Fitting a minibinder to a carboxymuconolactone decarboxylase family protein

This site mixes two kinds of chemistry. Arginines and other polar residues sit among leucines, valines and aromatic rings on a mostly helical surface, so a binder has to cover greasy patches without stranding charges away from water. The target is a carboxymuconolactone decarboxylase family protein from a Chloroflexota bacterium, and the binder has 64 residues. Every structure and outcome here is computed, and none is measured in an experiment.

Target sequence: MSPLLLFRVVGHNRHILDKFRSTGSYLLNFGTIDPIEREIVIDRTCARCGAEYEWGVHVVLYGRRVGLSEEQIGATVLGTADSPVWTERHGILIKLVDELHGTAAVSDALWAELQAGWTAAQLVELLAIVGQYHMVSYFTNVLRLPLETYAEHFPAGVRP

Starting binder sequence: SEYEEILDEGYRIFFKLEVSSVNSEDKELREELVELADELIEKIQDYIEANGGKDPTVEPYINR

This is the structural model for those sequences.
């Protein structure tokens, strides 16, 4: 199965594909967020959305390459922000995804933690990453895309 | 087939871009790879349009 399945399906609307790819390309290739932090946010977003397709692709192609441990990868699916696999800074990012996924908003307490650790430009980018991968999750989940053959699977016994 | 070769080329370009995305020091190479990926995506879209506007390998997902 082609690694391009998602793009080919979204390509039923060429204009949407163009914007979707442009945003995704910036976030993955030219953004201001540290690659490890970027992958934590992406993997957690896909996991909270039950998007095994995209989670599995990202774990293999990005997560392991940026240095996420197998324990950290598993914790994006099964763990919480206070898991010992996360630094305090990484735990803040897990909380960010969880609050955005749950309420589409961020509590004042968490926002203060975020402002202490990231610049305004970086905060805009983090929100955009979470938004982008929610949209990816809609495509992969609603359209029931089969996993890429090389993609990682959620840990056994996990069903979104 | 010609389409499968286009898709295989796409896999290779995106793989190089994925590797490059970890190395922030070579932005010029990354920009070049993004351009190649964009050109590849246009080839895919143009091929589909030239062949009746359908890609039968993905149509079942839209028409489920």
């Amino acid at each position: 199965m082609s690694p391009l399945l998602l793009f080919r399906v979204v390509g039923h609307n060429r204009h949407i594909l163009d914007k979707f790819r442009s945003t995704g390309s910036y976030l993955l290739n030219f953004g201001t967020i540290d690659p490890i932090e970027r992958e934590i946010v992406i993997d957690r977003t896909c996991a909270r959305c039950g998007a095994e397709y995209e989670w599995g692709v990202h774990v293999v192609l990005y997560g392991r390459r940026v240095g996420l441990s197998e324990e950290q990868i598993g914790a994006t699916v099964l763990g919480t922000a206070d898991s010992p696999v996360w630094t305090e800074r990484h735990g803040i990012l897990i909380k960010l995804v969880d609050e955005l996924h749950g309420t589409a908003a961020v509590s004042d307490a968490l926002w203060a933690e975020l402002q202490a650790g990231w610049t305004a430009a970086q905060l805009v980018e983090l929100l955009a990453i979470v938004g982008q991968y929610h949209m990816v999750s809609y495509f992969t989940n609603v359209l029931r895309l089969p996993l890429e053959t090389y993609a990682e699977h959620f840990p056994a016994g996990v069903r979104p | 087939s010609e389409y499968e070769e286009i898709l295989d080329e796409g896999y290779r370009i995106f793989f190089k871009l994925e590797v490059s995305s970890v190395n922030s020091e070579d932005k010029e190479l990354r920009e070049e790879l993004v351009e190649l990926a964009d050109e590849l995506i246009e080839k895919i879209q143009d091929y589909i349009e030239a062949n009746g506007g359908k890609d039968p390998t993905v149509e079942p997902y839209i028409n489920r």

Each mutant is built on the running best, initially the starting binder, and compared with it. Replacements always refer to the binder.

What does L7Y do to binding? L7, in the binder's first helix, rests against target R8. The replacement is predicted to weaken binding. The mutant has no reliable placement on the target, so we can only guess that tyrosine's ring is too bulky here.

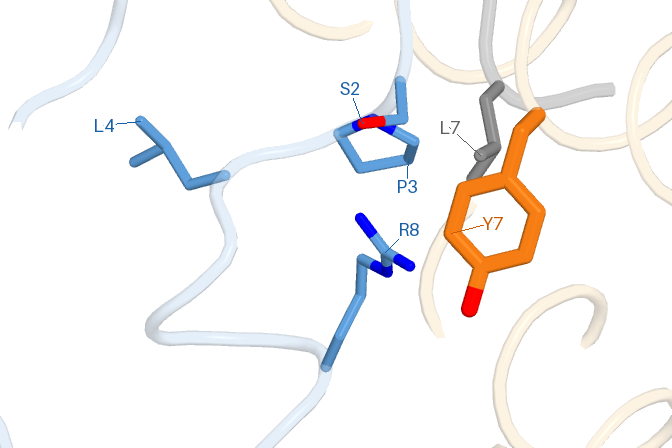
L7Y near target S2, P3, L4 and R8, with the old side chain gray, the new one orange and the target's residues blue. Throughout, dashed lines are the polar contacts of just the one model drawn; some don't hold up in repeat predictions, and the text doesn't count them.

Where does Y11F+F15R stand relative to the running best? In the first helix, Y11 has no consistent partner and F15 only grazes target R65. The prediction puts it behind, with an uncertain pose. A new arginine might repel target R65, but neither replacement is tested alone.

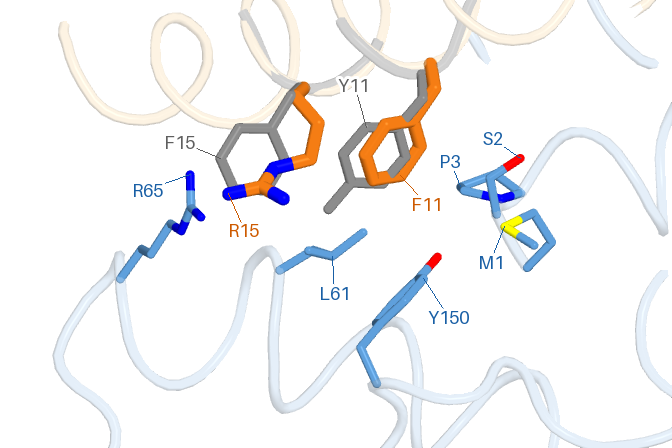
Y11F+F15R near target M1, S2, P3, L61, R65 and Y150.

Could D38E weaken the interaction? D38, in the second helix, forms a salt bridge with target R21. Yes, it likely does, and the mutant cannot be placed with confidence. Glutamate keeps the charge but adds a carbon, which suggests that this bridge depends on reach too.

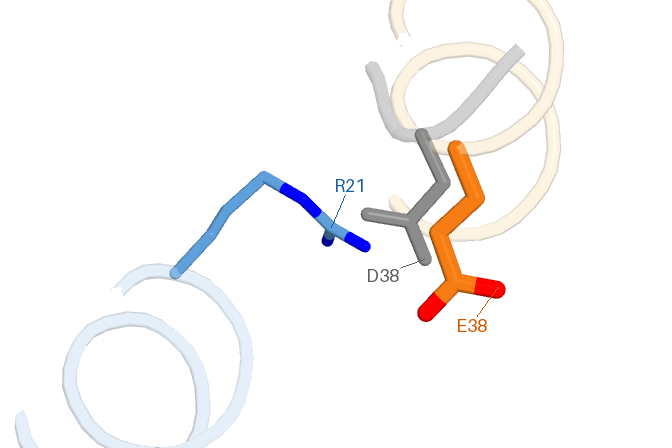
D38E beside target R21.

Do V19E and the running best bind about equally? V19, in the first helix, just brushes target R65. Yes, they are predicted to. The glutamate also only brushes that arginine, while binder I62 loses touch with target V9. Opposite charges seem to gain little without a close pairing.

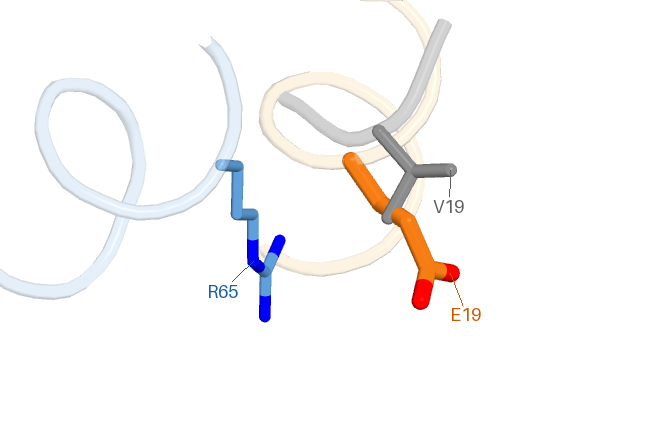
V19E beside target R65.

What happens to binding with R30D? R30, in the second helix, lies against target N29 and F30 and hydrogen bonds to the backbone of N29. Predicted binding weakens, and no clear pose emerges. Aspartate is short and cannot donate that hydrogen bond, so it probably does neither job.

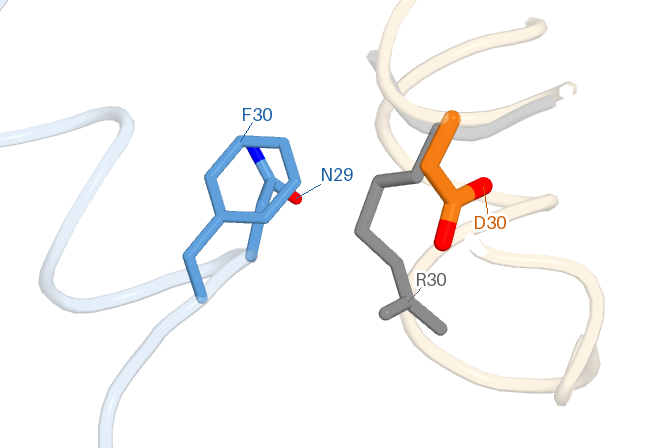
R30D near target N29 and F30.

How does R64S compare with the running best? R64, the binder's last residue, hydrogen bonds to the backbone of target V142 and leans on target R144 despite their shared charge. The mutant is predicted to fall behind, with its placement in doubt. The arginine's contacts may be worth more than the repulsion costs.

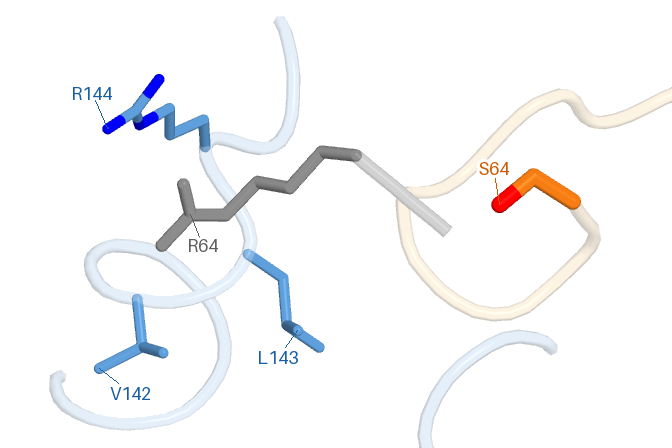
R64S near target V142, L143 and R144, with the mutant laid onto the earlier design's pose.

Might S21E weaken binding? S21, in the first helix, sits at the edge of contact with target L28, N29, R38 and Y62. Yes, it is expected to. There is no trustworthy pose to inspect, but a long, charged side chain may not fit among those neighbours.

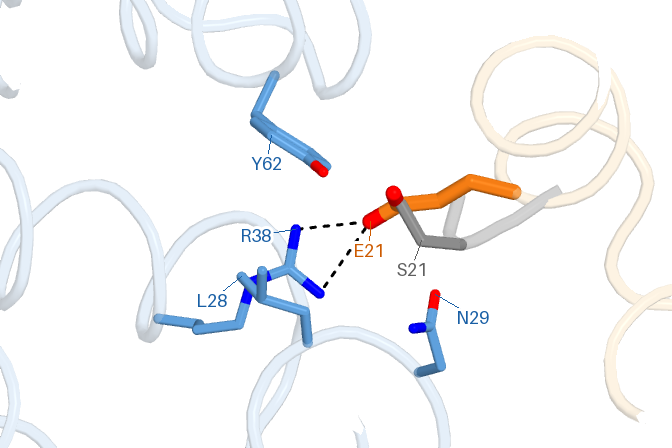
S21E among target L28, N29, R38 and Y62.

Is it true that F15S+L17M binds about as well as the running best? In the first helix, F15 skims target R65 and L17 touches target N29. No, it is predicted to bind worse, and its pose is unresolved. Both mutants that remove the F15 ring fare worse, though each carries another replacement that could be responsible.

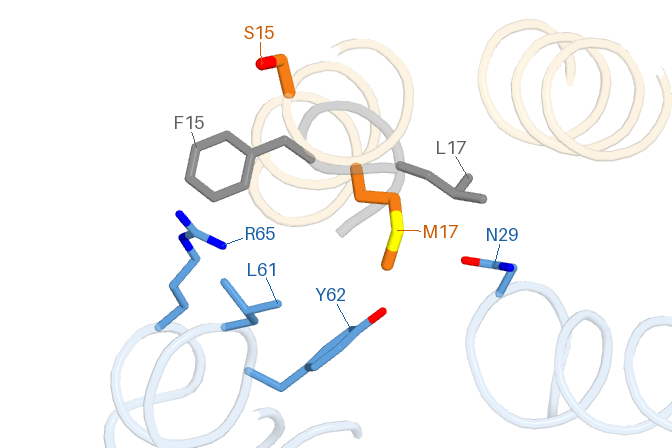
F15S+L17M near target N29, L61, Y62 and R65, with the mutant laid onto the earlier design's pose.

What does D55E+R64K do to binding? D55, in the loop before the third helix, forms a salt bridge with target R8, and R64 meets target V142 and R144. Predicted binding weakens sharply, leaving no dependable pose. Both replacements preserve charge, so side-chain geometry probably matters, though their shares cannot be separated.

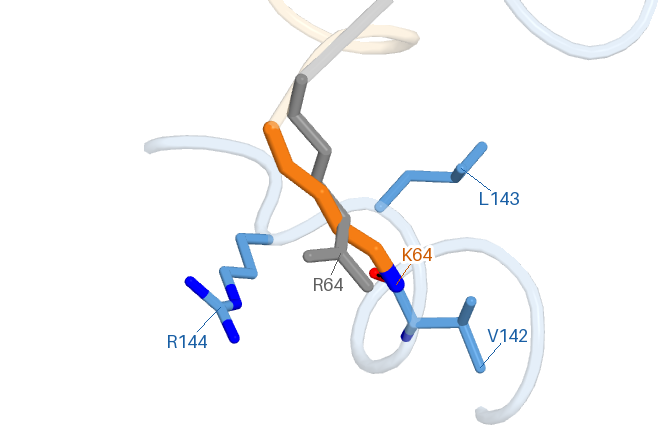
The R64K replacement near target V142, L143 and R144.

Where does R30A+R64K stand? Each of these arginines hydrogen bonds to the target's backbone, R30 at N29 and R64 at V142. It is predicted to trail the running best, again without a secure placement. Alanine gives up length and hydrogen bonding, and lysine may be an imperfect substitute at the tail. Either could explain the loss.

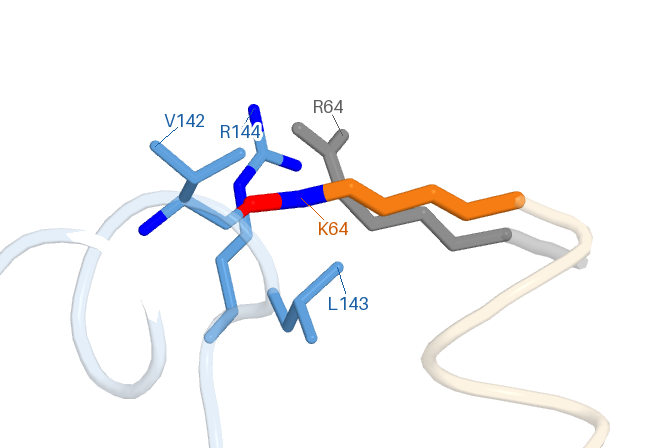
R64K in this mutant, beside target V142, L143 and R144.

Could Q45M weaken the interaction? Q45, in the second helix, lies across target G11, R14 and L17. That is unlikely, as it is predicted to strengthen binding, and this mutant becomes the running best. Methionine keeps those neighbours and reaches target R8, which binder I44 now touches too, while binder I62 leaves target V9 and L143. A flexible, nonpolar chain plausibly suits the leucine and the arginines' hydrocarbon stems better than an amide does.

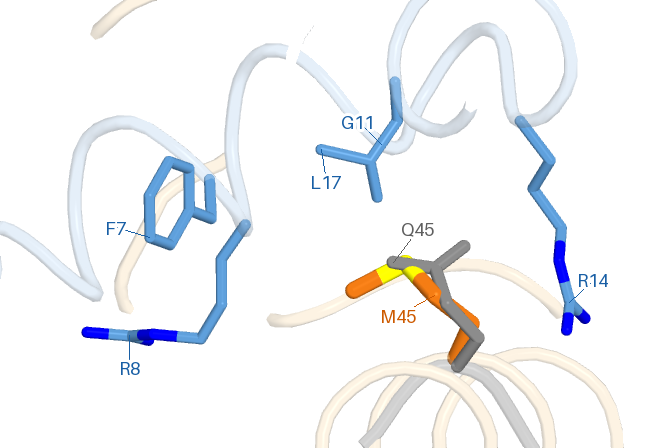
Q45M near target F7, R8, G11, R14 and L17.

Do I41F and the running best bind about equally? I41, a turn before M45, contacts target F7 and R21. No, the mutant is predicted to bind far better, and it becomes the running best. The ring lies against target L17, D18 and R21, and the pose shifts. Binder D8 gains a salt bridge with target R8, Y11 reaches the same arginine, and F15 meets target M1. Binder L7, F14 and E18 lose contact with target R8, L4 and L61, respectively. The gain probably reflects this reseating as well as the ring's broader surface.

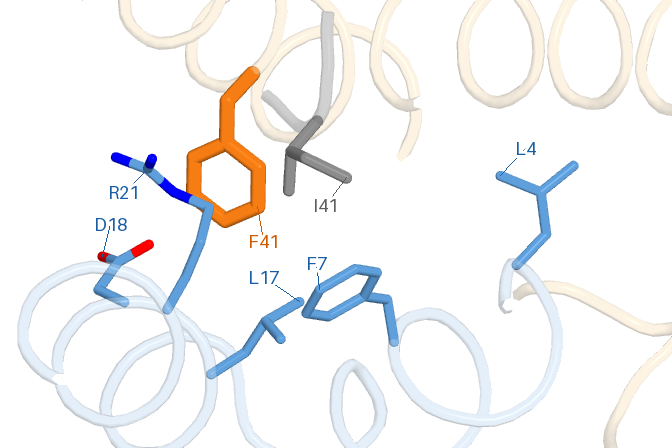
I41F near target L4, F7, L17, D18 and R21.

What does Y11E+R12W do to binding? Y11 now rests on target L4 and R8, while binder R12 grazes target M1 and L4. Predicted binding drops steeply. The pose moves, E11 touches target M1, and W12 finds no lasting partner. Binder D8 loses its salt bridge to target R8, and F14 leaves target F7 and R21. Losing the tyrosine ring is a plausible cause, but this pair cannot establish it.

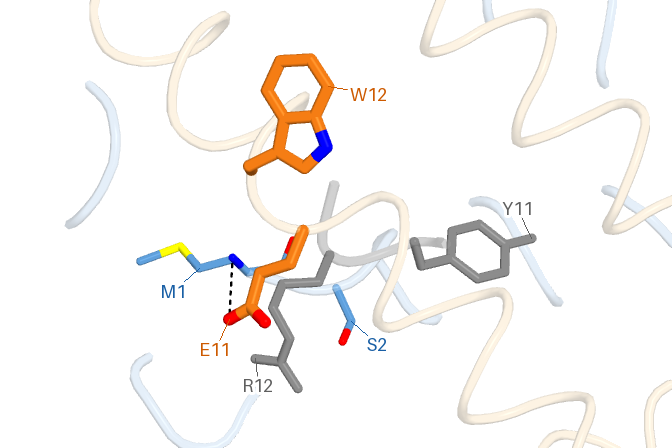
Y11E+R12W near target M1 and S2, with the old binder laid onto the new pose.

How does F14L+R30K compare with the running best? F14, in the first helix, contacts target F7 and R21, while R30 hydrogen bonds to target N29 and lies against target F30. It comes out ahead in the prediction and is carried forward. Lysine preserves the arginine's contacts, as aspartate or alanine presumably cannot, and leucine only skims target R21. Binder F15 reaches target Y150, and binder N23 trades a hydrogen bond to target L61's backbone for one to target R65. The smaller leucine may let the helix settle, but neither replacement earns the credit alone.

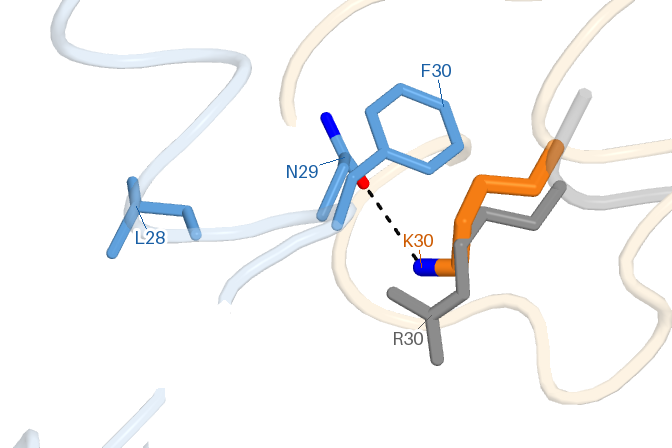
The R30K replacement near target L28, N29 and F30.

Could Y11E alone weaken the interaction? Y11 here sits against target P3 and R8. Yes, the predicted loss is large. Glutamate merely brushes target M1, S2 and L4, and the pose shifts. Binder D8 loses its bridge to target R8, and F15 leaves target M1 and P3. Even beside an arginine, this position appears to need a broad ring more than a negative charge.

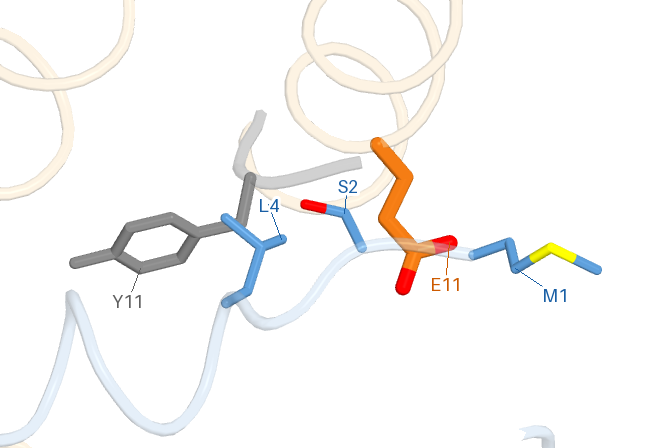
Y11E near target M1, S2 and L4, with the old binder laid onto the new pose.

Is Y11W about equal to the running best? It replaces the same tyrosine against target P3 and R8. No, it is predicted to bind better, and it takes over as the running best. Tryptophan keeps those contacts and extends to target F7 and L17, although binder M45 leaves target L17 and binder I62 leaves target L143. The larger ring likely covers this greasy patch more fully.

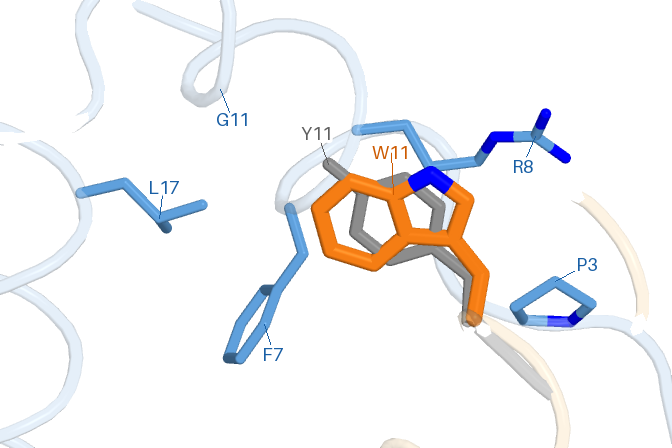
Y11W near target P3, F7, R8, G11 and L17.

What does V58I do to binding? V58, in the third helix, nestles against target R8 and V9. It is predicted to weaken binding. Isoleucine keeps both and reaches target H12, but binder E59 loses its contact and hydrogen bond with that histidine. The extra carbon seems to displace a more useful interaction.

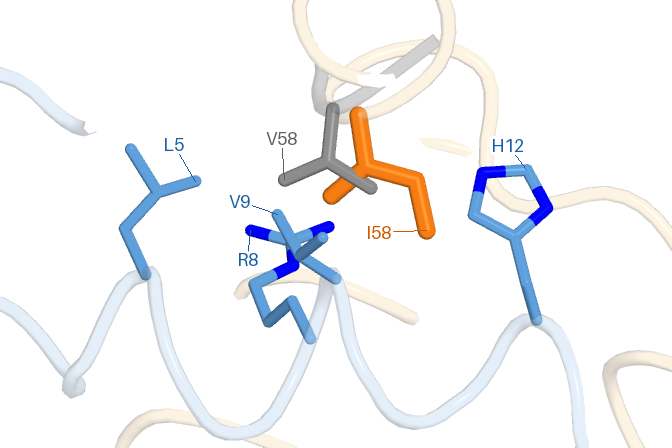
V58I near target L5, R8, V9 and H12.

Where does R12Q stand against the running best? Binder R12 lightly touches target M1 and P3. The two are level in the prediction, so the arginine stays. Glutamine hydrogen bonds to the backbone of target M1, while binder F15 loses target Y150. A bond to an exposed chain end may be worth little, or the changes may cancel.

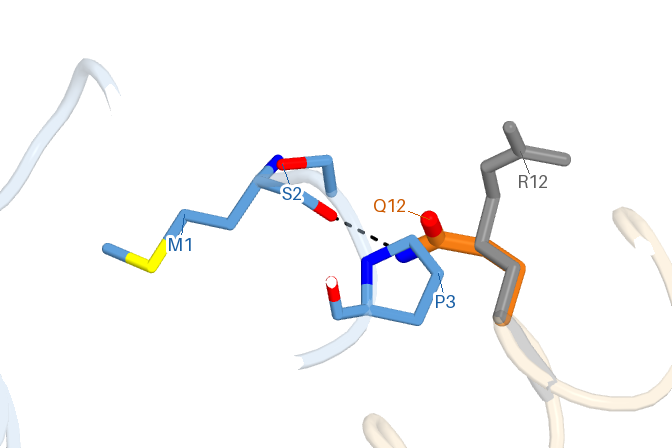
R12Q near target M1, S2 and P3.

The best design overall is Y11W+F14L+R30K+I41F+Q45M. It is predicted to bind far better than the start, with a confidently modelled interface.

Final binder sequence: SEYEEILDEGWRILFKLEVSSVNSEDKELKEELVELADELFEKIMDYIEANGGKDPTVEPYINR

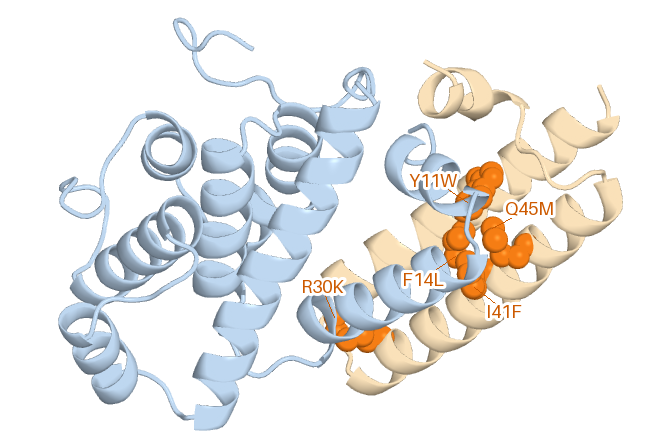
The final complex, with the target pale blue, the binder pale orange and the side chains that differ from the start as orange spheres.

For this target, the predictions favor large nonpolar side chains against the stretch from P3 to R21. On the binder, that means tryptophan at 11 over target P3, F7, R8 and L17, phenylalanine at 41 against target L17, D18 and R21, and methionine at 45 beside target R14. Binder F15 adds a ring against the target's N-terminus, L61 and Y150, while leucine at 14 is supported only together with lysine at 30.

Acidic binder residues surround this core in the final model. D8 and D55 pair with target R8, E18 and D38 with target R21, and E42, D46 and E49 with target R14, though most are not tested individually. The predictions also favor a long hydrogen bond donor at binder 30 for target N29 and F30, arginine at 64 for the backbone of target V142, and valine at 58, leaving room for E59 to meet target H12.

They argue against glutamate at binder 11 and, in the starting pose, against tyrosine at 7, glutamate at 21 or 38, aspartate at 30 and serine at 64. Although the site is rich in arginine, an acid appears to help only where its length and position suit a particular partner.